Client: The target is a class I SAM-dependent methyltransferase: MEQRTRAGYAGTGPGAITPDGCAVELYARLPVGSEPDVIAGAVPAGARILELGCGVGRMTHALLERGFEVTAVDESPEMLERVRGARTICGQVERLDLGETFDVVLLASFLVHAGDPEVRRGMLRTCVRHLAEGGCVLIQREGADYHTNVPRQRVDPAGFTVRIVSVEAVGDGVDSVYAEYEFPDATWTQTFRSRPLTPEQFETALAEEGLRVDRYLTEDGIWVRAVPVG

The starting nanobody, numbered sequentially, is: QVKLQESGGGLVQPGESLTLSCAVSVRDFSLYDYGWYRQAPGKQREMVASISFSGKTGYLDSVKGRFTVSRDNTKNTVKLQMNSLKPEDTAIYYCNADLSALPPGYDYWGQGTQVTVSS

Backbone model:
Amino acid sequence: MEQRTRAGYAGTGPGAITPDGCAVELYARLPVGSEPDVIAGAVPAGARILELGCGVGRMTHALLERGFEVTAVDESPEMLERVRGARTICGQVERLDLGETFDVVLLASFLVHAGDPEVRRGMLRTCVRHLAEGGCVLIQREGADYHTNVPRQRVDPAGFTVRIVSVEAVGDGVDSVYAEYEFPDATWTQTFRSRPLTPEQFETALAEEGLRVDRYLTEDGIWVRAVPVG
Amino acid sequence: QVKLQESGGGLVQPGESLTLSCAVSVRDFSLYDYGWYRQAPGKQREMVASISFSGKTGYLDSVKGRFTVSRDNTKNTVKLQMNSLKPEDTAIYYCNADLSALPPGYDYWGQGTQVTVSS
Repeated sequence: MEQRTRAGYAGTGPGAITPDGCAVELYARLPVGSEPDVIAGAVPAGARILELGCGVGRMTHALLERGFEVTAVDESPEMLERVRGARTICGQVERLDLGETFDVVLLASFLVHAGDPEVRRGMLRTCVRHLAEGGCVLIQREGADYHTNVPRQRVDPAGFTVRIVSVEAVGDGVDSVYAEYEFPDATWTQTFRSRPLTPEQFETALAEEGLRVDRYLTEDGIWVRAVPVG
Repeated sequence: QVKLQESGGGLVQPGESLTLSCAVSVRDFSLYDYGWYRQAPGKQREMVASISFSGKTGYLDSVKGRFTVSRDNTKNTVKLQMNSLKPEDTAIYYCNADLSALPPGYDYWGQGTQVTVSS
């Protein structure tokens, strides 16, 4: 029997919880923010998008509404059950090879901050492998003080509280992050690992896999458009 | 850098009104969620009002019906209209900005503006 939760990852709360500690029902409740607007402003209308790590499809559905063609990838079949209107692929992002290319490859949800550098390299190789000529990779990074502005919390207008409760170093430049999501009727927790990356470290990681930053799409450096080197 | 500057605080009598303003220096103002928080002496900071990038609002129960938060995407300002002020509204009020990301990404804070409602 395989372990339900990966080492260093945990989740609590009602409903199904993935091996990386993500609660399916929690993610189905979360609003989509302004991310689709950032993406739509950075790519051609109607682009073919490969979405890596789509979860329950919050971003997927918003992109479909804007007229994009989306192929949505997640390793969790429980997450993919919630996705509507897009081709879905169940598989590990870092090992994916569809034998086809896309105008845009989207690596969101801070996936580039994977604690294991080999996982990060695999994810970036997946981005390059699936990128059509003239295409781009869009990457969502953590903010610069994500690991140091702790504890912190925010009350969302939809009526729930999100907390980053603690961040603890676990060696080799990796932190363990403990988060809480409190709704009037339920509370979820998640523990995950994350490797902070300075802009220099991020750009070096891209260069190792044949990518370069074309531009930072937001002033805080969270959204990035990357393209192949040469 | 995202920078926030609050203004409009002051000393008022119970029942009077104040408008707080937050000037936000950022290129992509419309992409952020904003909030107003307050902290009274000896108390923890609490959310008073929030407004999402799409204009959805939320309020602390004790201020509902008295306070209104708004944003102006052309002037890069966030405002808190505070009506029917009470002595218990006395606090330092802080403007906050966050880029909509989950889990929460970045918190930006202003330095705060004092509101004092005389007893």

Consultant: Every structure and outcome here is a computed prediction, with no experiment to confirm it.

Client: What happens with threonine 57 to lysine and serine 100 to glutamate in the binder?

Consultant: That mutant comes out far behind the starting design, which stays the parent. Binder Thr57 only grazes target Pro157, while Ser100 rests against target Gly33. The mutant has no reliable pose, and neither edit can be blamed alone.

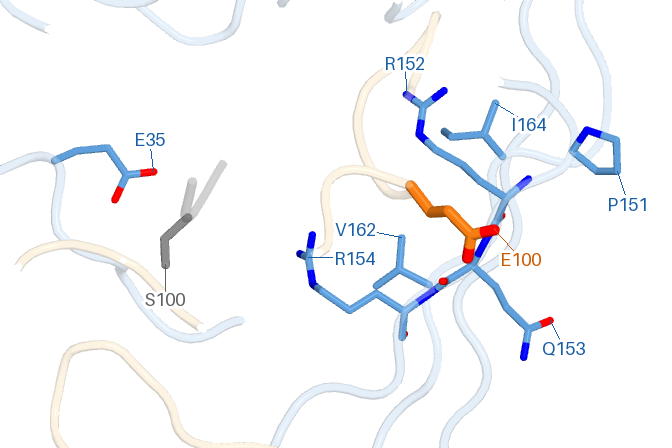
Serine 100 to glutamate, overlaid on the parent's pose near target Glu35 and Arg154, with the old side chain gray, the new one orange and target residues blue. These views use one predicted model apiece and draw its polar contacts as dashes; the text counts only contacts that most of the models share.

Client: And serine 50 to leucine?

Consultant: It comes out level in the prediction, so the parent stays. In CDR2, Ser50 brushes target Val155, Asp156 and Pro157. Leucine makes fuller contact with Val155 and Pro157, but to no evident benefit.

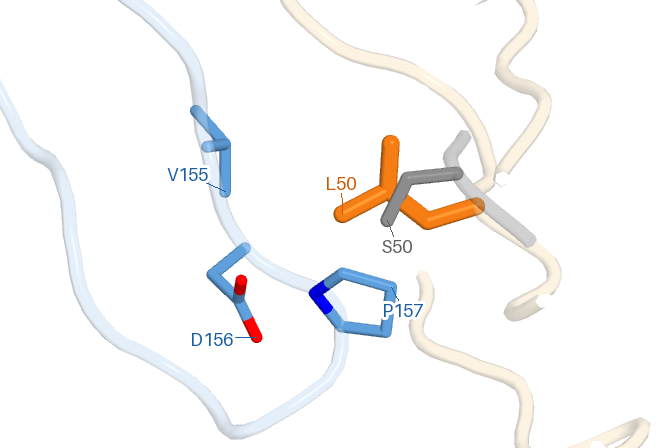
Serine 50 to leucine, beside target Val155, Asp156 and Pro157.

Client: What about arginine 27 to histidine with tyrosine 32 to phenylalanine?

Consultant: The prediction puts this mutant far behind. In the parent's CDR1, Arg27 hydrogen-bonds to the backbone of target Leu217, and Tyr32 to target Asp220. Histidine is shorter and phenylalanine lacks the hydroxyl, so both bonds may be lost, though the pose is too uncertain to tell.

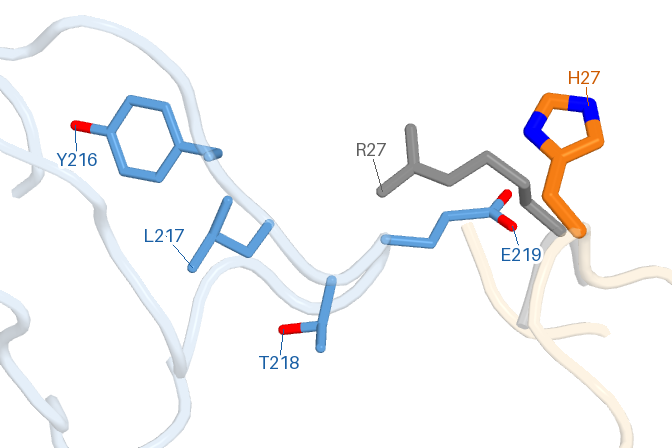
Arginine 27 to histidine, near target Leu217, Thr218 and Glu219.

Client: How does phenylalanine 53 to serine fare?

Consultant: It falls behind the parent. The CDR2 ring lies against target Gly33 and Ser34. Serine is probably too small to cover that patch, and the mutant cannot be placed with confidence.

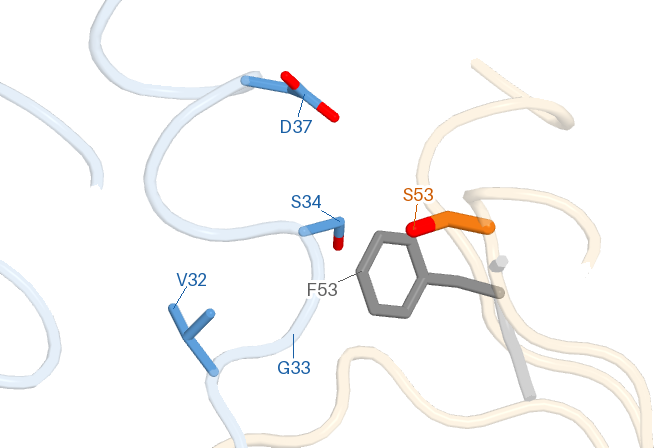
Phenylalanine 53 to serine, beside target Gly33 and Ser34.

Client: And aspartate 33 to tyrosine?

Consultant: This one comes out ahead and becomes the parent. Binder Asp33, in CDR1, holds a negative charge close to target Asp156. Tyrosine is neutral and leans on target Pro157, so both relief from repulsion and new packing plausibly help.

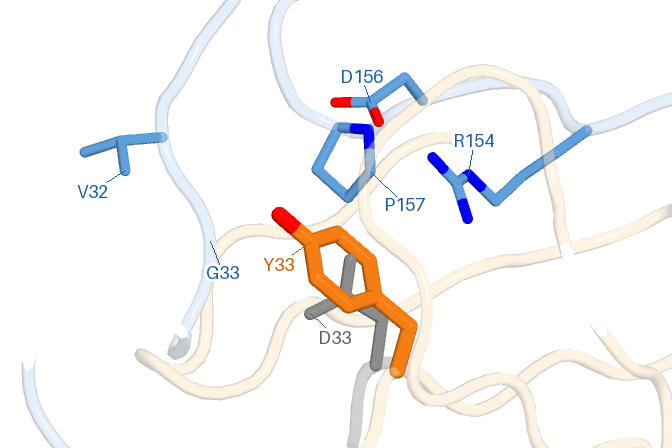
Aspartate 33 to tyrosine, near target Arg154, Asp156 and Pro157.

Client: What does leucine 31 to valine do?

Consultant: It lands behind in the prediction. Valine keeps the backbone hydrogen bond and packing with target Ser34 but no longer reaches target Val38. Leucine's extra length seems to matter, and it stays.

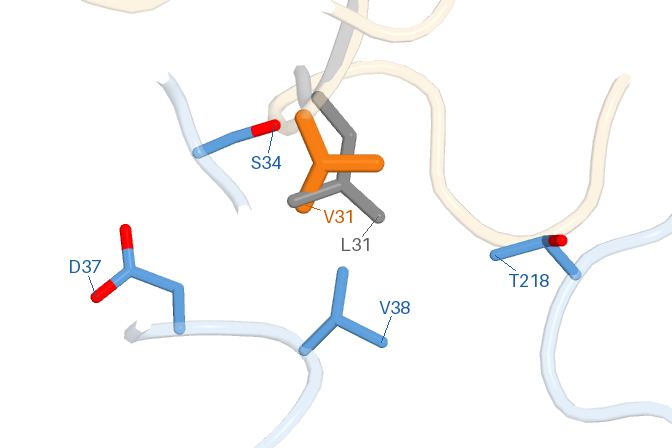
Leucine 31 to valine, beside target Ser34 and Val38.

Client: Suppose phenylalanine 53 to serine comes with proline 104 to aspartate?

Consultant: The pair comes out far behind, without a dependable pose. Beyond Phe53's contacts, the parent has Pro104, in CDR3, touching target Val162 and Ile164 and making a backbone hydrogen bond to target Arg152. Since Ser53 already hurts in an earlier parent, aspartate's share is unclear.

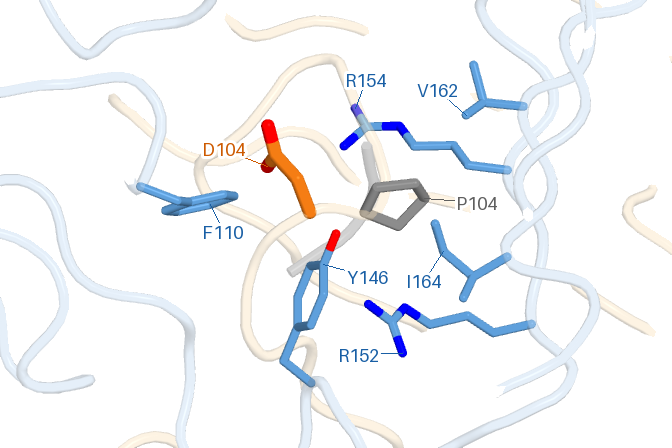
Proline 104 to aspartate, near target Arg152, Val162 and Ile164.

Client: And arginine 27 to alanine with leucine 31 to glutamate?

Consultant: This mutant also falls far behind. Alanine cannot make arginine's side-chain bond to target Leu217, and glutamate brings a charge where leucine meets the nonpolar target Val38. Either could be costly, but there is no trustworthy pose to check.

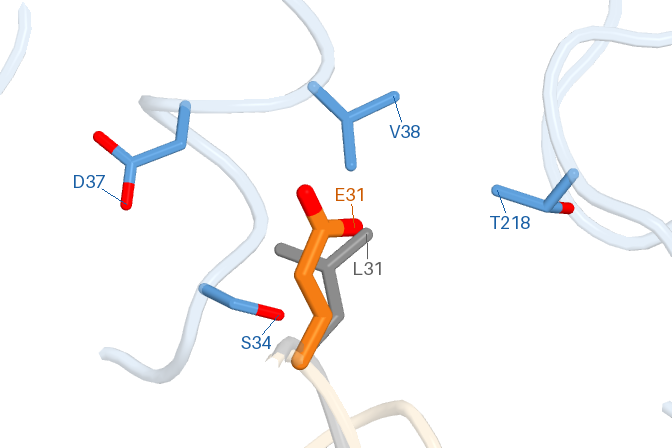
Leucine 31 to glutamate, near target Ser34, Asp37 and Val38.

Client: What about glycine 58 to leucine with leucine 99 to tyrosine?

Consultant: Together they come out ahead, and both carry forward. Binder Leu58 settles against target Pro157, which glycine hardly reaches. In CDR3, Tyr99 keeps the contact with target Ile222 and adds target Trp223, while binder Ser100 gains hydrogen bonds to target Ser34. Broader packing may explain the gain, though this mutant cannot apportion it.

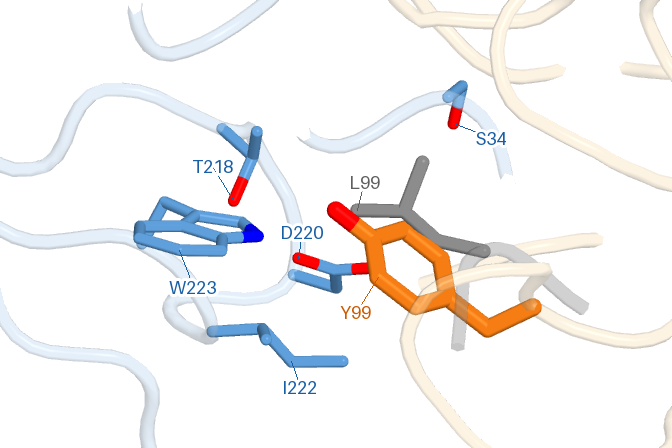
Leucine 99 to tyrosine, beside target Asp220, Ile222 and Trp223.

Client: How about proline 104 to asparagine?

Consultant: It comes out behind, so the parent stands. The residue trades target Val162 and Ile164 for target Phe110 and Ile222, plus a bond between its backbone and that of target Gly143. Elsewhere, binder Asp28 loses its contacts with target Thr218 and Glu219. These mixed changes offer no clear cause.

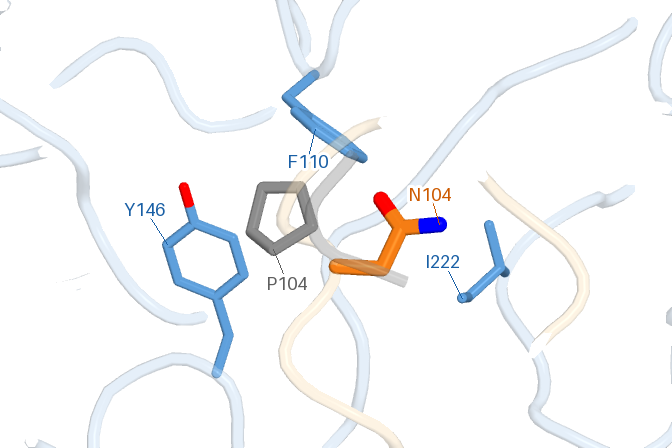
Proline 104 to asparagine, with the parent overlaid on the new pose near target Phe110, Tyr146 and Ile222.

Client: And aspartate 98 to glycine together with proline 104 to asparagine?

Consultant: The prediction places this pair ahead, making it the parent. Binder Asp98's salt bridge to target Arg154 disappears, glycine makes no lasting contact, and the pose shifts. Asn104 now hydrogen-bonds to target Glu142 and nestles against target Phe110, Tyr146 and Phe192. Binder Tyr33 gains a hydrogen bond to target Arg154, and Tyr99 one to target Asp220.

Because Asn104 alone falls behind, Gly98 makes the difference in this pairing, perhaps by letting CDR3 settle differently. Its effect without Asn104 is unknown.

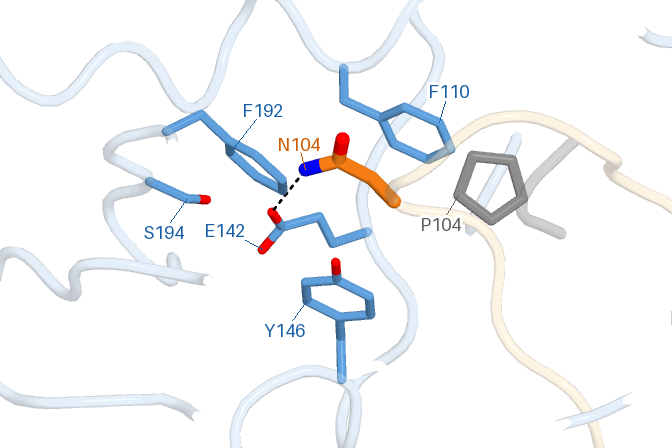
Proline 104 to asparagine, with the parent overlaid on the new pose near target Phe110, Glu142, Tyr146 and Phe192.

Client: What does proline 103 to tryptophan do?

Consultant: It drops behind the parent. Pro103 fits against target Tyr27, Tyr181 and Phe192, with a backbone hydrogen bond to target Tyr146. Tryptophan only skims target Tyr146 and Arg154, and binder Asn104 loses its bond to target Glu142. The aromatic cluster appears to suit a compact ring.

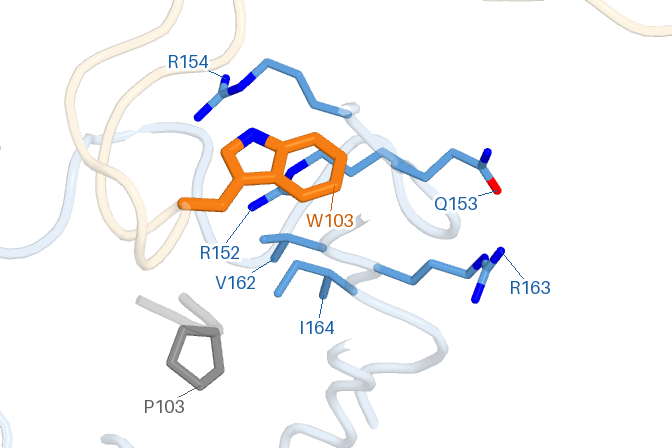
Proline 103 to tryptophan, with the parent overlaid on the new pose near target Arg152, Arg154 and Val162.

Client: And serine 50 to phenylalanine with asparagine 104 to tyrosine?

Consultant: That combination comes out far behind. Phe50 touches target Pro157 as serine does, but binder Tyr33 and Ser52 lose that contact, suggesting crowding. Tyr104 keeps its aromatic neighbours yet lacks the hydrogen bond to target Glu142. Either edit, or both, could be responsible.

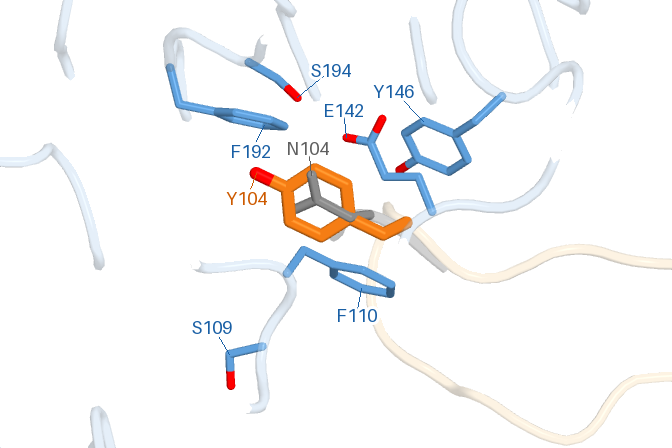
Asparagine 104 to tyrosine, among target Phe110, Glu142, Tyr146 and Phe192.

Client: How does phenylalanine 53 to tyrosine fare?

Consultant: It moves ahead in the prediction and becomes the parent. The ring still covers target Gly33 and Ser34, so local contacts don't explain the gain. Farther away, binder Val2 meets target Glu219, while binder Arg27 gains a salt bridge to that glutamate and a hydrogen bond to the backbone of target Thr218, which may contribute.

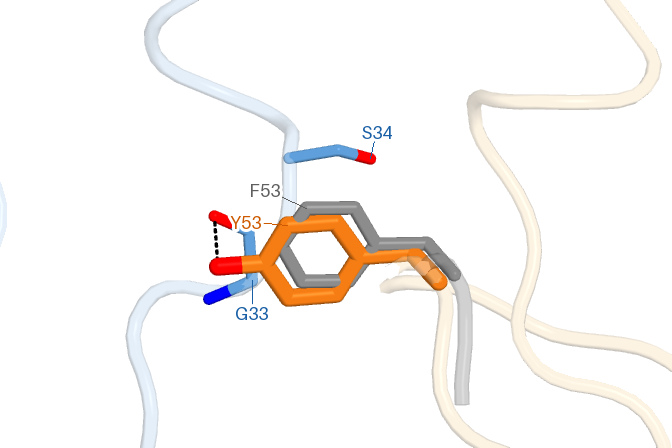
Phenylalanine 53 to tyrosine, beside target Gly33 and Ser34.

Client: What about alanine 101 to tryptophan?

Consultant: The mutant ends up far behind. Ala101 tucks against target Leu30 and Pro31, its backbone bonding to target Tyr181. Tryptophan merely grazes target Glu35, and binder Leu102 loses contact with target Tyr27. There seems to be too little room for so large a ring.

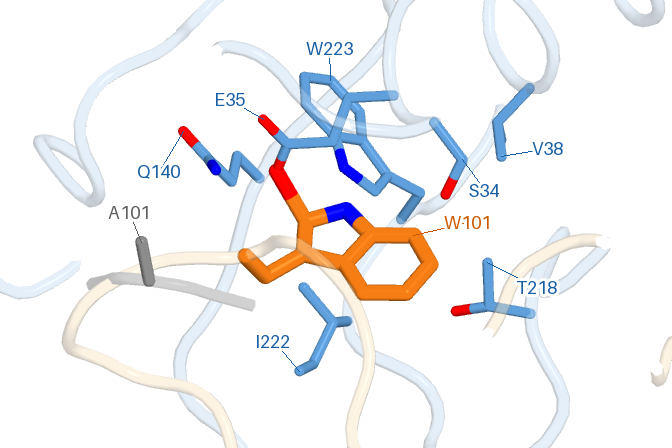
Alanine 101 to tryptophan, with the parent overlaid on the new pose near target Glu35, Ile222 and Trp223.

Client: And leucine 58 to glycine?

Consultant: This reversal comes out behind, so leucine stays. With no side chain, glycine loses the contact with target Pro157. That isolates one half of the earlier double edit: Leu58 helps in this parent, while Tyr99's own contribution remains untested.

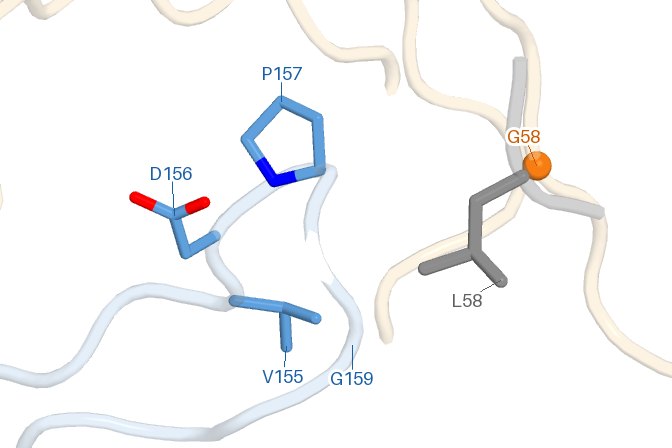
Leucine 58 to glycine, near target Val155, Asp156 and Pro157.

Client: Which design is best overall?

Consultant: It carries Tyr33, Tyr53, Leu58, Gly98, Tyr99 and Asn104, and comes out far ahead of the start, with a confidently predicted interface. Its sequence is: QVKLQESGGGLVQPGESLTLSCAVSVRDFSLYYYGWYRQAPGKQREMVASISYSGKTLYLDSVKGRFTVSRDNTKNTVKLQMNSLKPEDTAIYYCNAGYSALPNGYDYWGQGTQVTVSS

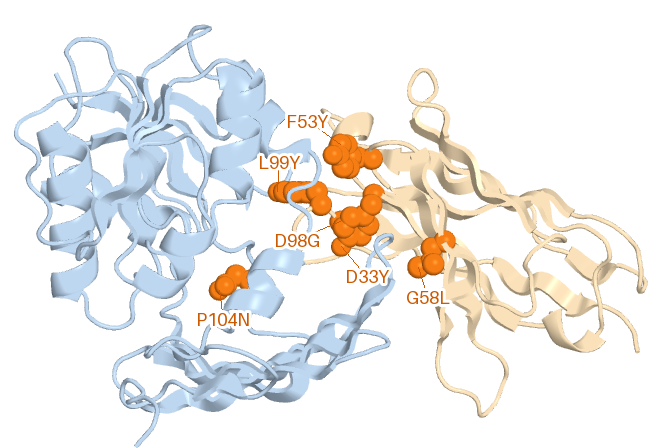
The final complex, with the target pale blue, the binder pale orange and side chains that differ from the start as orange spheres.

Client: So what does this target want from a binder?

Consultant: Around target Pro157, the predictions favor uncharged packing from binder Tyr33 and Leu58. Along target Gly33, Ser34 and Val38, they favor an aromatic ring at binder position 53, preferably tyrosine, and leucine's reach at 31. The acidic loop holding target Glu219 and Asp220 is met by binder Arg27 and Tyr99, though neither is tested alone.

In CDR3, they favor small Ala101 and compact Pro103. Asn104 supplies a hydrogen bond to target Glu142, but comes out ahead only alongside Gly98.

They argue against a negative charge at binder position 33, valine at 31, serine at 53, glycine at 58, and tryptophan's bulk at 101 or 103. Enlarging Ser50 brings no predicted benefit in either mutant that does so.